Fitting a helical minibinder to a hemerythrin domain

A protein surface that mixes oily and charged side chains poses two problems at once. A binder has to shield the hydrophobic groups from water, and it has to offer partners to the charges it covers. The target here, a hemerythrin metal-binding domain protein from Gammaproteobacteria, presented such a surface, built mostly from helices.

The target sequence was: MIAWSSAFEIGIPVIDKQHQRIIEYINRVEQLKCESSNREQTSEILAMLVDYTLSHFEFEEALMEEAGYRELEEHQLTHRAFVQQLESLHARFKSGEPIASKLAQMLMHWLLEHIKEDDSSYAPIVKENILGQEPDYHLNWVQQMSQRIFRH

The starting binder, 68 residues long with two helices facing the target, was: DERDEEAELLFVAAALFFRQFERLADRVREARSRGGPSRRSIRRFERFFKIFQDIFDDFLELFRRLLQ

The predicted pose of the binder on its target:
């Protein structure tokens, strides 16, 4: 199991939280394997892990797109390649193959490398671009909500 | 000033996440108009809703931290 550490943070709190949840799902899959061969519980957690990971990738890409991140397409290619592997292993698990730990370990290894190399590269650029832009219609709404909450 | 910047980034992130949820809901509605969504699409939406609740709670926690 891997415990969450601030060393994994890229500096966008919601993304850091999503990374933390993926790791928590991975650790839960490994714990269920160690405790028993409870396939039904493992199947449910694994499906949630896969779906959360896919949603996380879509969210990262949306954030990068909003910020006008120059290397978005390259990042998307990396996500798409891994999604193909993830969905292939998930389908094999659903067909009865005993590969839940293999899928969880592959995702953990890939995720930690991806955080360190790829996500850390985009995070400071995306933050600066979003915070430095003049408000448009979408950002104007965000600023209005901010002012109501913090009375600025 | 760092509080205002953190709040702005958090609100932009929340808005983007909510838009993703609406897109998923639209795909389910479109499938229903063509003969009903598949069982796989319904289960995926239900799992996404559970994940959305977790993320929403996390957004609330992050906002509470900013208010202190």
């Amino acid at each position: 199991m891997i415990a969450w550490s601030s060393a994994f943070e890229i500096g966008i709190p919601v993304i850091d939280k999503q990374h933390q949840r993926i790791i928590e799902y991975i650790n839960r899959v490994e714990q269920l394997k160690c405790e028993s061969s409870n396939r039904e519980q493992t199947s449910e957690i694994l499906a949630m892990l896969v779906d959360y990971t896919l949603s996380h990738f879509e969210f990262e890409e949306a954030l990068m797109e909003e910020a006008g991140y120059r290397e978005l397409e390259e990042h998307q290619l990396t996500h798409r390649a891994f999604v193909q592997q993830l969905e292939s292993l998930h389908a094999r698990f659903k067909s009865g193959e005993p590969i839940a730990s293999k899928l969880a370990q592959m995702l953990m290894h890939w995720l930690l490398e991806h955080i360190k190399e790829d996500d850390s590269s985009y995070a400071p650029i995306v933050k600066e671009n979003i915070l430095g832009q003049e408000p448009d219609y979408h950002l104007n709404w965000v600023q209005q909500m901010s002012q109501r909450i913090f009375r600025h | 000033d760092e509080r205002d910047e953190e709040a702005e980034l958090l609100f932009v992130a929340a808005a983007l996440f909510f838009r993703q949820f609406e897109r998923l809901a639209d795909r389910v509605r479109e499938a229903r108009s063509r003969g009903g969504p598949s069982r796989r699409s319904i289960r995926r939406f239900e799992r996404f809703f559970k994940i959305f609740q977790d993320i929403f709670d996390d957004f609330l926690e992050l906002f509470r931290r900013l208010l202190q």

All effects on binding described here, like the structures behind them, came from computational prediction and were not measured. Each mutant was compared with the parent sequence, meaning the best design up to that point.

The first mutant changed phenylalanine 11 to isoleucine, valine 12 to glycine, arginine 19 to glutamate and glutamate 61 to lysine. Phe11 and Val12 had rested on target Val142 and Ile130, Arg19 had formed a salt bridge with target Glu66, and Glu61 had grazed target Lys17. Predicted affinity fell, and no reliable binding geometry emerged. Glycine tends to weaken helices, and Glu19 could have repelled Glu66, so either may have contributed.

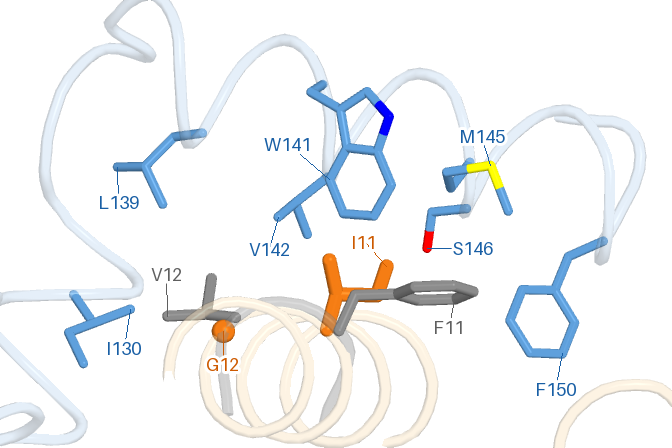
Valine 12 to glycine and phenylalanine 11 to isoleucine, with old side chains gray, new ones orange and target residues, including Ile130 and Val142, blue. Here and below, any dashes link polar atoms that lie close in one sampled model; only those that persist from model to model count as bonds in the text.

Next came arginine 47 to tyrosine and phenylalanine 59 to tyrosine. Arg47 had lain against target Ala47 and paired with target Asp51, while binder Phe59 had touched target Val14. The pair was predicted to impair binding and left the binder's placement uncertain. Losing a charge pair or burying a hydroxyl could explain that.

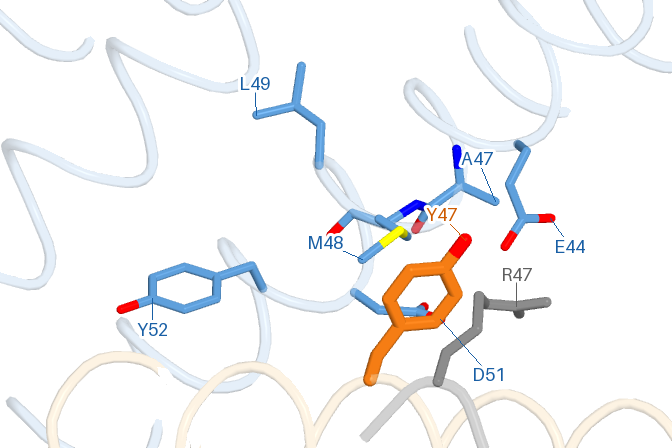
Arginine 47 to tyrosine near target Ala47, Met48 and Asp51.

Another mutant combined alanine 7 to tryptophan, arginine 47 to lysine, aspartate 58 to glutamate and leucine 67 to proline. Ala7 and Leu67 had lacked steady contacts, whereas Arg47 and Asp58 had bridged to target Asp51 and Arg21. The set was computed to be unfavorable, with no dependable structure for the complex. Both charges survived with altered reach, and proline may have frayed the helix end.

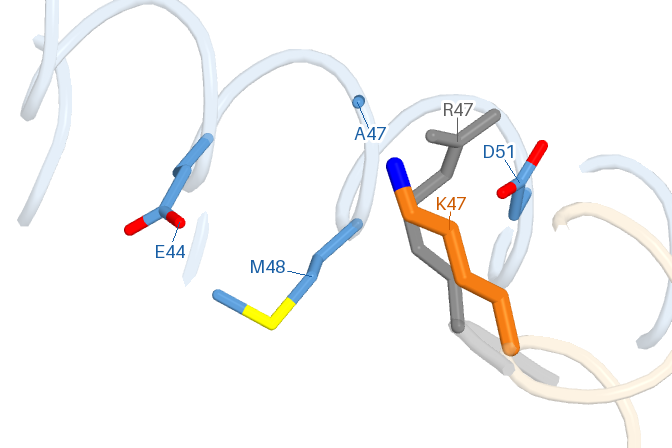
Arginine 47 to lysine beside target Met48 and Asp51.

Aspartate 4 to glutamate, glutamate 5 to leucine, leucine 16 to methionine and glutamate 61 to aspartate followed. Asp4 had had no regular partner, Glu5 had touched target Leu131, Leu16 had met target Phe59, Leu63 and Glu66, and Glu61 had brushed target Lys17. Predicted affinity stayed about level, and the parent sequence was kept. The binder shifted, with Leu5 adding target His138, Met16 meeting target Glu58, Phe59 and Ile149, and Asp61 bridging to Lys17. Contacts lost along the first helix may have offset these gains.

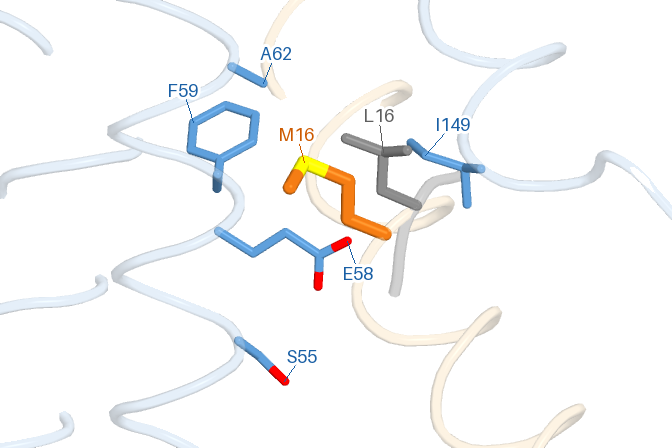
Leucine 16 to methionine among target Glu58, Phe59 and Ile149.

Phenylalanine 59 to tyrosine returned with glutamate 61 to alanine, altering the contact with target Val14 and the faint one with target Lys17. This was predicted to destabilize the complex, and the binder could not be placed with confidence. Because Glu61 had been peripheral, the added hydroxyl was the likelier cause.

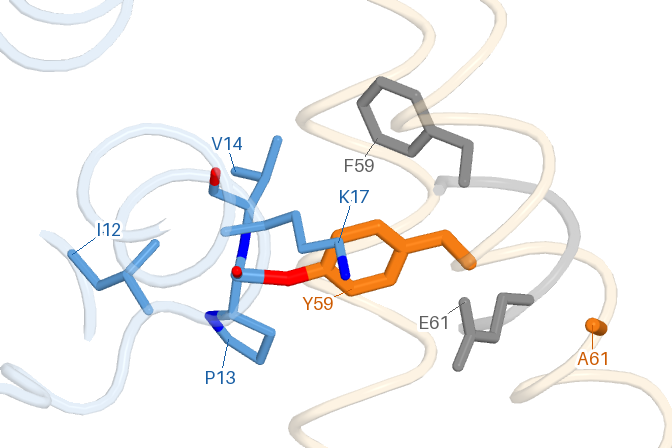
Phenylalanine 59 to tyrosine and glutamate 61 to alanine near target Val14 and Lys17.

Arginine 19 to tyrosine was paired with isoleucine 51 to methionine. Arg19 had bridged to target Glu66, and Ile51 had sat against target Asp51 and Tyr52. Predicted affinity dropped. With no trustworthy arrangement to inspect, the lost charge and the more flexible side chain both remained possible reasons.

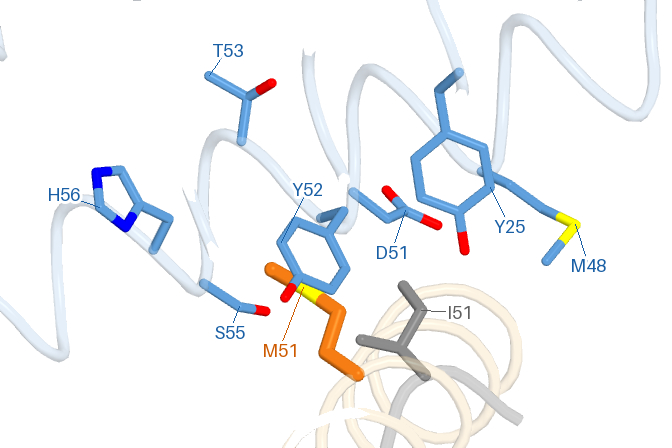
Isoleucine 51 to methionine beside target Met48, Asp51 and Tyr52.

The next mutant carried glutamate 5 to leucine, phenylalanine 18 to valine, phenylalanine 48 to arginine and phenylalanine 56 to tyrosine. Glu5 had touched target Leu131 and Phe48 target Ser55, while Phe18 and Phe56 had made no lasting contact. Predicted affinity rose sharply, and this became the parent sequence. Leu5 stayed on Leu131, Val18 reached target Met145 and Ile149, Arg48 paired with target Glu58, and Tyr56 hydrogen-bonded to the backbone of Ile149. Wider hydrophobic coverage and new polar partners probably helped, although no substitution could be credited alone.

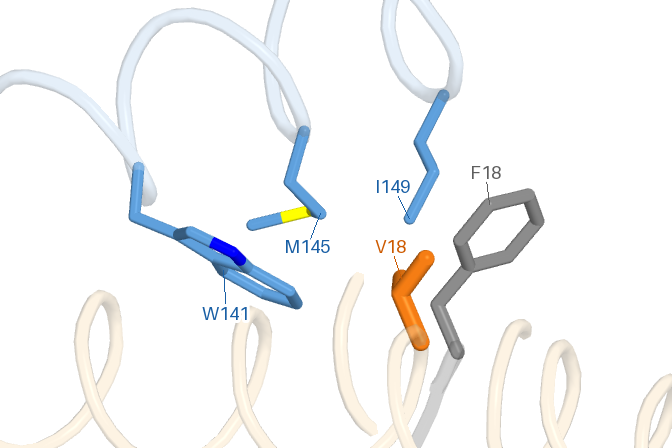
Phenylalanine 18 to valine near target Trp141, Met145 and Ile149.

On that background came arginine 44 to lysine and phenylalanine 59 to methionine. Arg44 had by now been bridging to target Asp51, and binder Phe59 had remained on target Val14. The combination was computed to be unfavorable. Met59 still reached Val14, but Lys44 found no steady partner and binder Phe63 left target Phe150. Removing the rigid ring may have loosened the local packing.

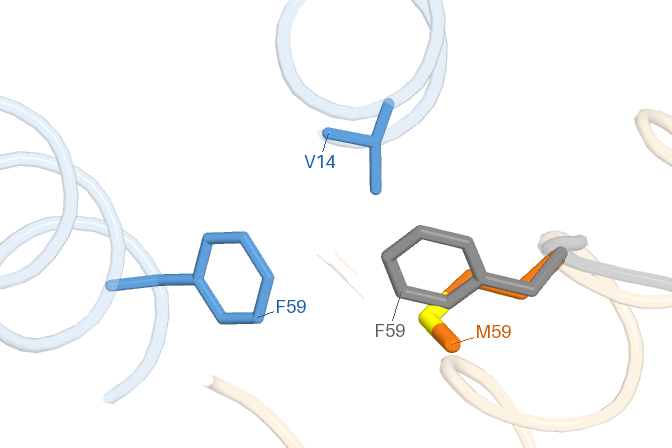
Binder phenylalanine 59 to methionine beside target Val14 and the target's own Phe59.

Glutamate 8 to arginine and leucine 16 to isoleucine both lay in the first helix, where Glu8 had touched target Leu131 and Leu16 target Leu63 and Glu66. Together they were predicted to improve binding, and both entered the parent sequence. Arg8 hydrogen-bonded to the backbone of target Leu131 and Gln133, while Ile16 added target Phe59 and Ala62. Arginine plausibly suited the free carbonyls where a target helix ended, and isoleucine may have fitted its patch more closely.

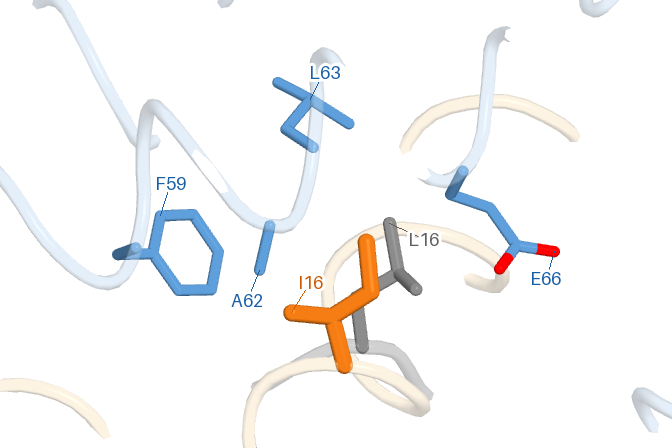
Leucine 16 to isoleucine among target Phe59, Ala62, Leu63 and Glu66.

Glutamine 20 to isoleucine was then tried with arginine 47 to tryptophan. Gln20 had hydrogen-bonded to the backbone of target Glu58, and Arg47 had lain along target Ala47 and Met48 while bridging to target Asp51. Predicted affinity fell steeply. Ile20 touched only target Phe59, and Trp47 made a hydrogen bond to Asp51, probably a poor replacement for the charge pair.

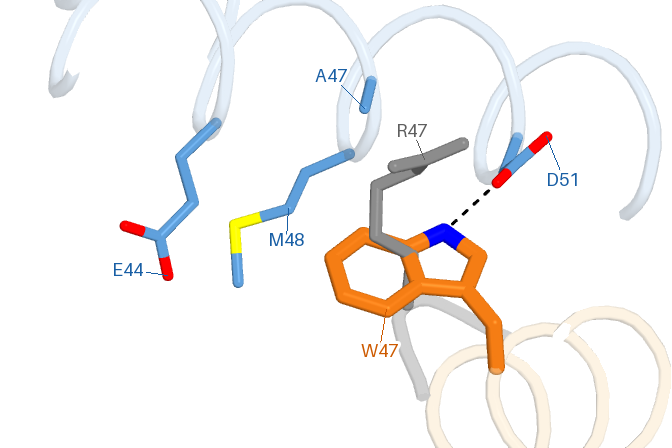
Arginine 47 to tryptophan near target Ala47, Met48 and Asp51.

Alanine 15 to serine and arginine 47 to serine changed the residues facing target Trp141 and Asp51, respectively. They were predicted to destabilize the complex. The binder moved, Ser15 only skimmed target Val142, and Ser47 kept just a hydrogen bond to Asp51. Small polar groups apparently could not supply the lost packing and charge.

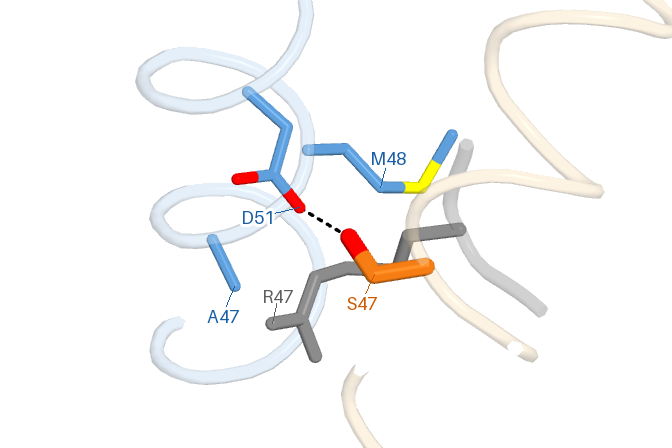
Arginine 47 to serine beside target Ala47, Met48 and Asp51.

Phenylalanine 11 to alanine and phenylalanine 59 to asparagine replaced two rings, the first on target Val142 and the second on target Val14 and Phe59. The result was computed to be strongly unfavorable. In a shifted complex, Ala11 hardly reached Val142, Asn59 retained only Val14, and binder Leu62 lost target Pro13 and Val14. A polar amide likely suited that hydrophobic patch badly.

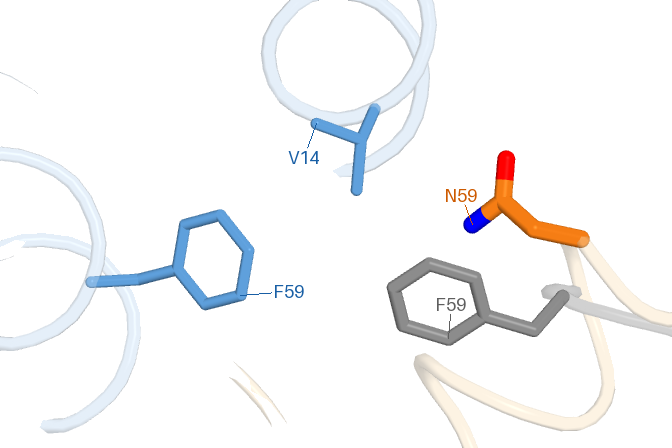
Binder phenylalanine 59 to asparagine near target Val14 and Phe59.

Leucine 5 to arginine came with phenylalanine 63 to methionine, at positions that had contacted target Leu131 and Phe150. Predicted affinity declined. Arg5 stayed on Leu131, but Met63 had no steady contact, and the repositioned binder drew its Ala15 away from target Trp141. The loss of aromatic packing may have mattered.

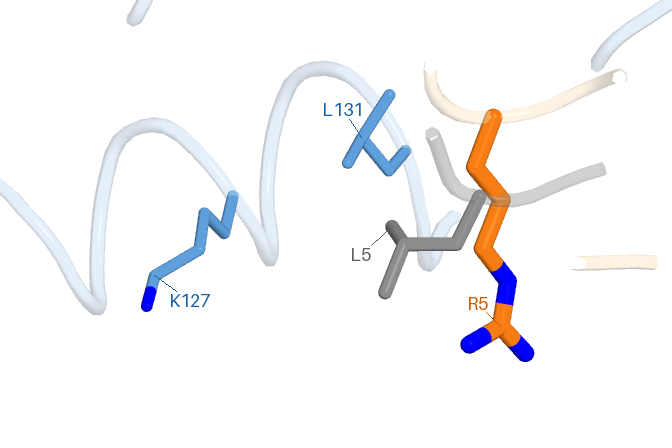
Leucine 5 to arginine beside target Lys127 and Leu131.

Serine 41 to leucine and arginine 44 to serine followed. Ser41 had had no consistent partner, while Arg44 had paired with target Asp51. Predicted binding was essentially unchanged, so the parent sequence stood. Neither new residue engaged the target, suggesting that this salt bridge was dispensable, perhaps because binder Arg47 also served Asp51.

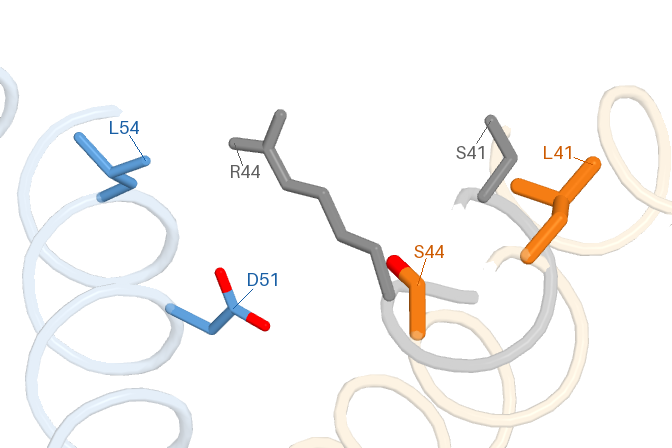
Arginine 44 to serine and serine 41 to leucine near target Asp51 and Leu54.

Arginine 47 to lysine and aspartate 58 to alanine altered the salt-bridge partners of target Asp51 and Arg21. This mutant was predicted to impair binding severely. Lys47 lay against target Met48 and Asp51 without bridging, Ala58 lost steady contact, and the binder shifted. Losing both charge pairs probably left the second helix poorly anchored.

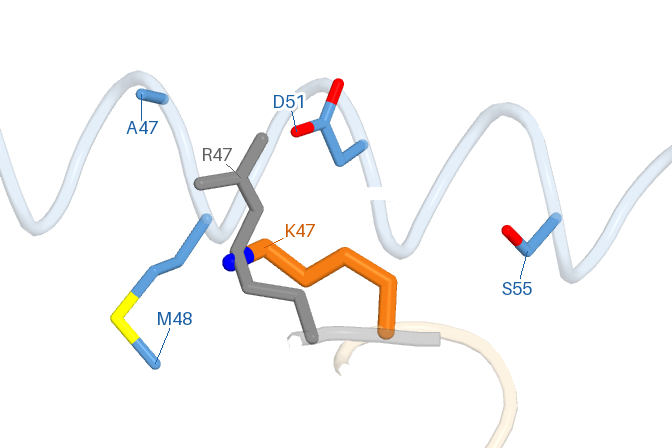
Arginine 47 to lysine among target Ala47, Met48, Asp51 and Ser55.

Leucine 9 to phenylalanine was combined with isoleucine 51 to leucine. Leu9 had nestled against target Ile12 and Lys127, and Ile51 against target Met48, Asp51 and Tyr52. Predicted affinity fell a long way, and no credible geometry was found. Both positions stayed hydrophobic, so shape may have been the problem, but there were no contacts to confirm it.

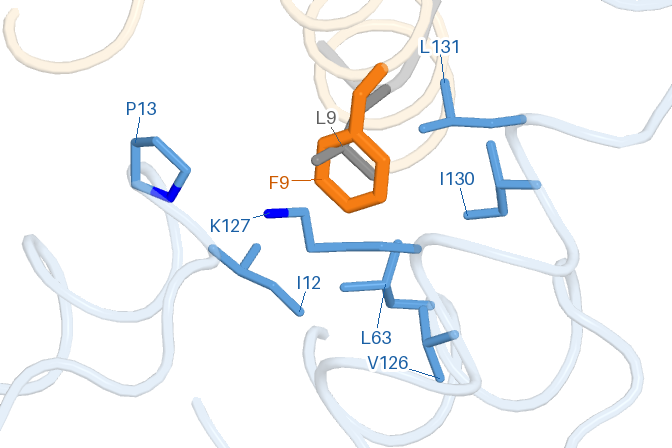
Leucine 9 to phenylalanine near target Ile12, Lys127 and Ile130.

Leucine 5 to phenylalanine and lysine 50 to glutamate changed a contact with target Leu131 and a marginal one with target Met48. The pair was computed to be roughly neutral and was not retained. Phe5 spread across target Ile12, Lys127, Ile130 and Leu131, while Glu50 stayed marginal. However, the binder moved and its Gln20 lost contacts, possibly cancelling any gain.

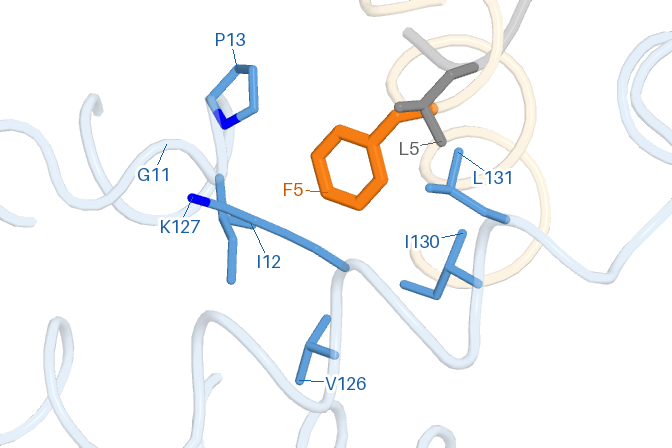
Leucine 5 to phenylalanine among target Ile12, Lys127, Ile130 and Leu131.

Phenylalanine 11 to alanine reappeared with glutamine 20 to leucine. Phe11 had rested on target Val142, and Gln20 had touched target Phe59 while hydrogen-bonding to the backbone of target Glu58. The substitutions were predicted to stabilize the complex and joined the parent sequence. Ala11 met target His138, and Leu20 lay against target Glu58 and Phe59, where nonpolar packing may have compensated for the hydrogen bond. This hinted that the earlier steep losses involving positions 11 and 20 owed more to Asn59 and Trp47, although isoleucine and leucine need not behave alike at position 20.

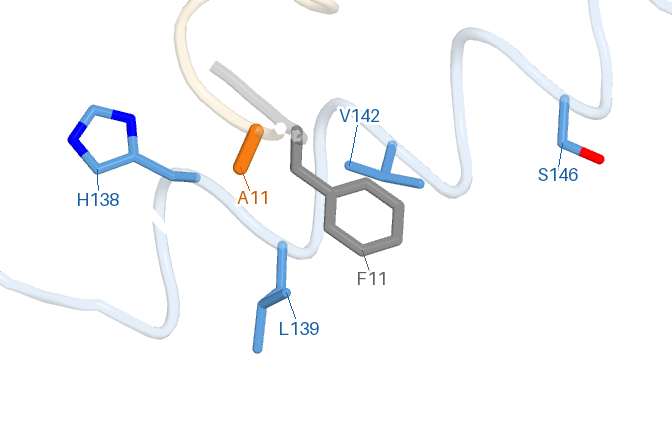
Phenylalanine 11 to alanine near target His138 and Val142.

Glutamate 22 to arginine was tested with phenylalanine 59 to asparagine. Glu22 had bridged to target Arg148, and binder Phe59 had covered target Val14 and Phe59. Predicted affinity fell. Arg22 had no steady partner, plausibly through repulsion by Arg148, and Asn59 again held only Val14.

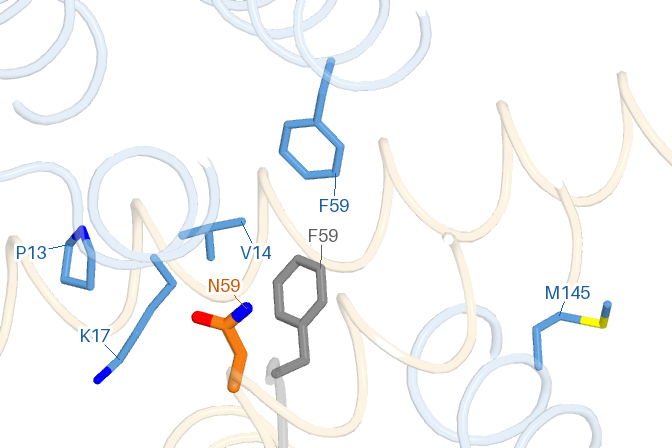
Binder phenylalanine 59 to asparagine among target Pro13, Val14 and Phe59.

The best design overall was the parent sequence carrying Leu5, Arg8, Ala11, Ile16, Val18, Leu20, Arg48 and Tyr56. Its predicted binding was far better than that of the starting binder, and its interface was modelled with confidence.

Its sequence was: DERDLEARLLAVAAAIFVRLFERLADRVREARSRGGPSRRSIRRFERRFKIFQDIYDDFLELFRRLLQ

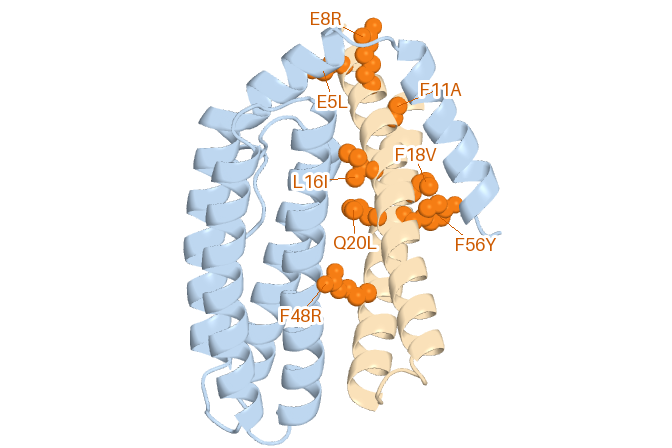
The final complex, with the target pale blue, the binder pale orange and side chains that differ from the start as orange spheres.

For this target, the predictions favored a first helix with a mostly aliphatic face: Leu5, Leu9 and Val12 around target Ile130 and Leu131, Ile16 and Leu20 around target Phe59, and Ala15 and Val18 on target Trp141. Position 11 did not need a ring. On the second helix they favored Ile51 against target Tyr52, Tyr56 by target Ile149 and Phe150, and phenylalanine at position 59 over target Val14. Around that core, the preferred polar groups were Arg8 for the target backbone, Arg47 and Arg48 for target Asp51 and Glu58, and Glu22 and Asp58 for target Arg148 and Arg21.

Substitutions always came in groups, so these preferences remain inferences. Still, every mutant that replaced binder Arg47 or Phe59 lost predicted affinity, even with lysine or tyrosine as close substitutes. The predictions favored keeping those two residues and avoiding small polar side chains on the hydrophobic patches, like charges facing each other, and glycine or proline within the helices.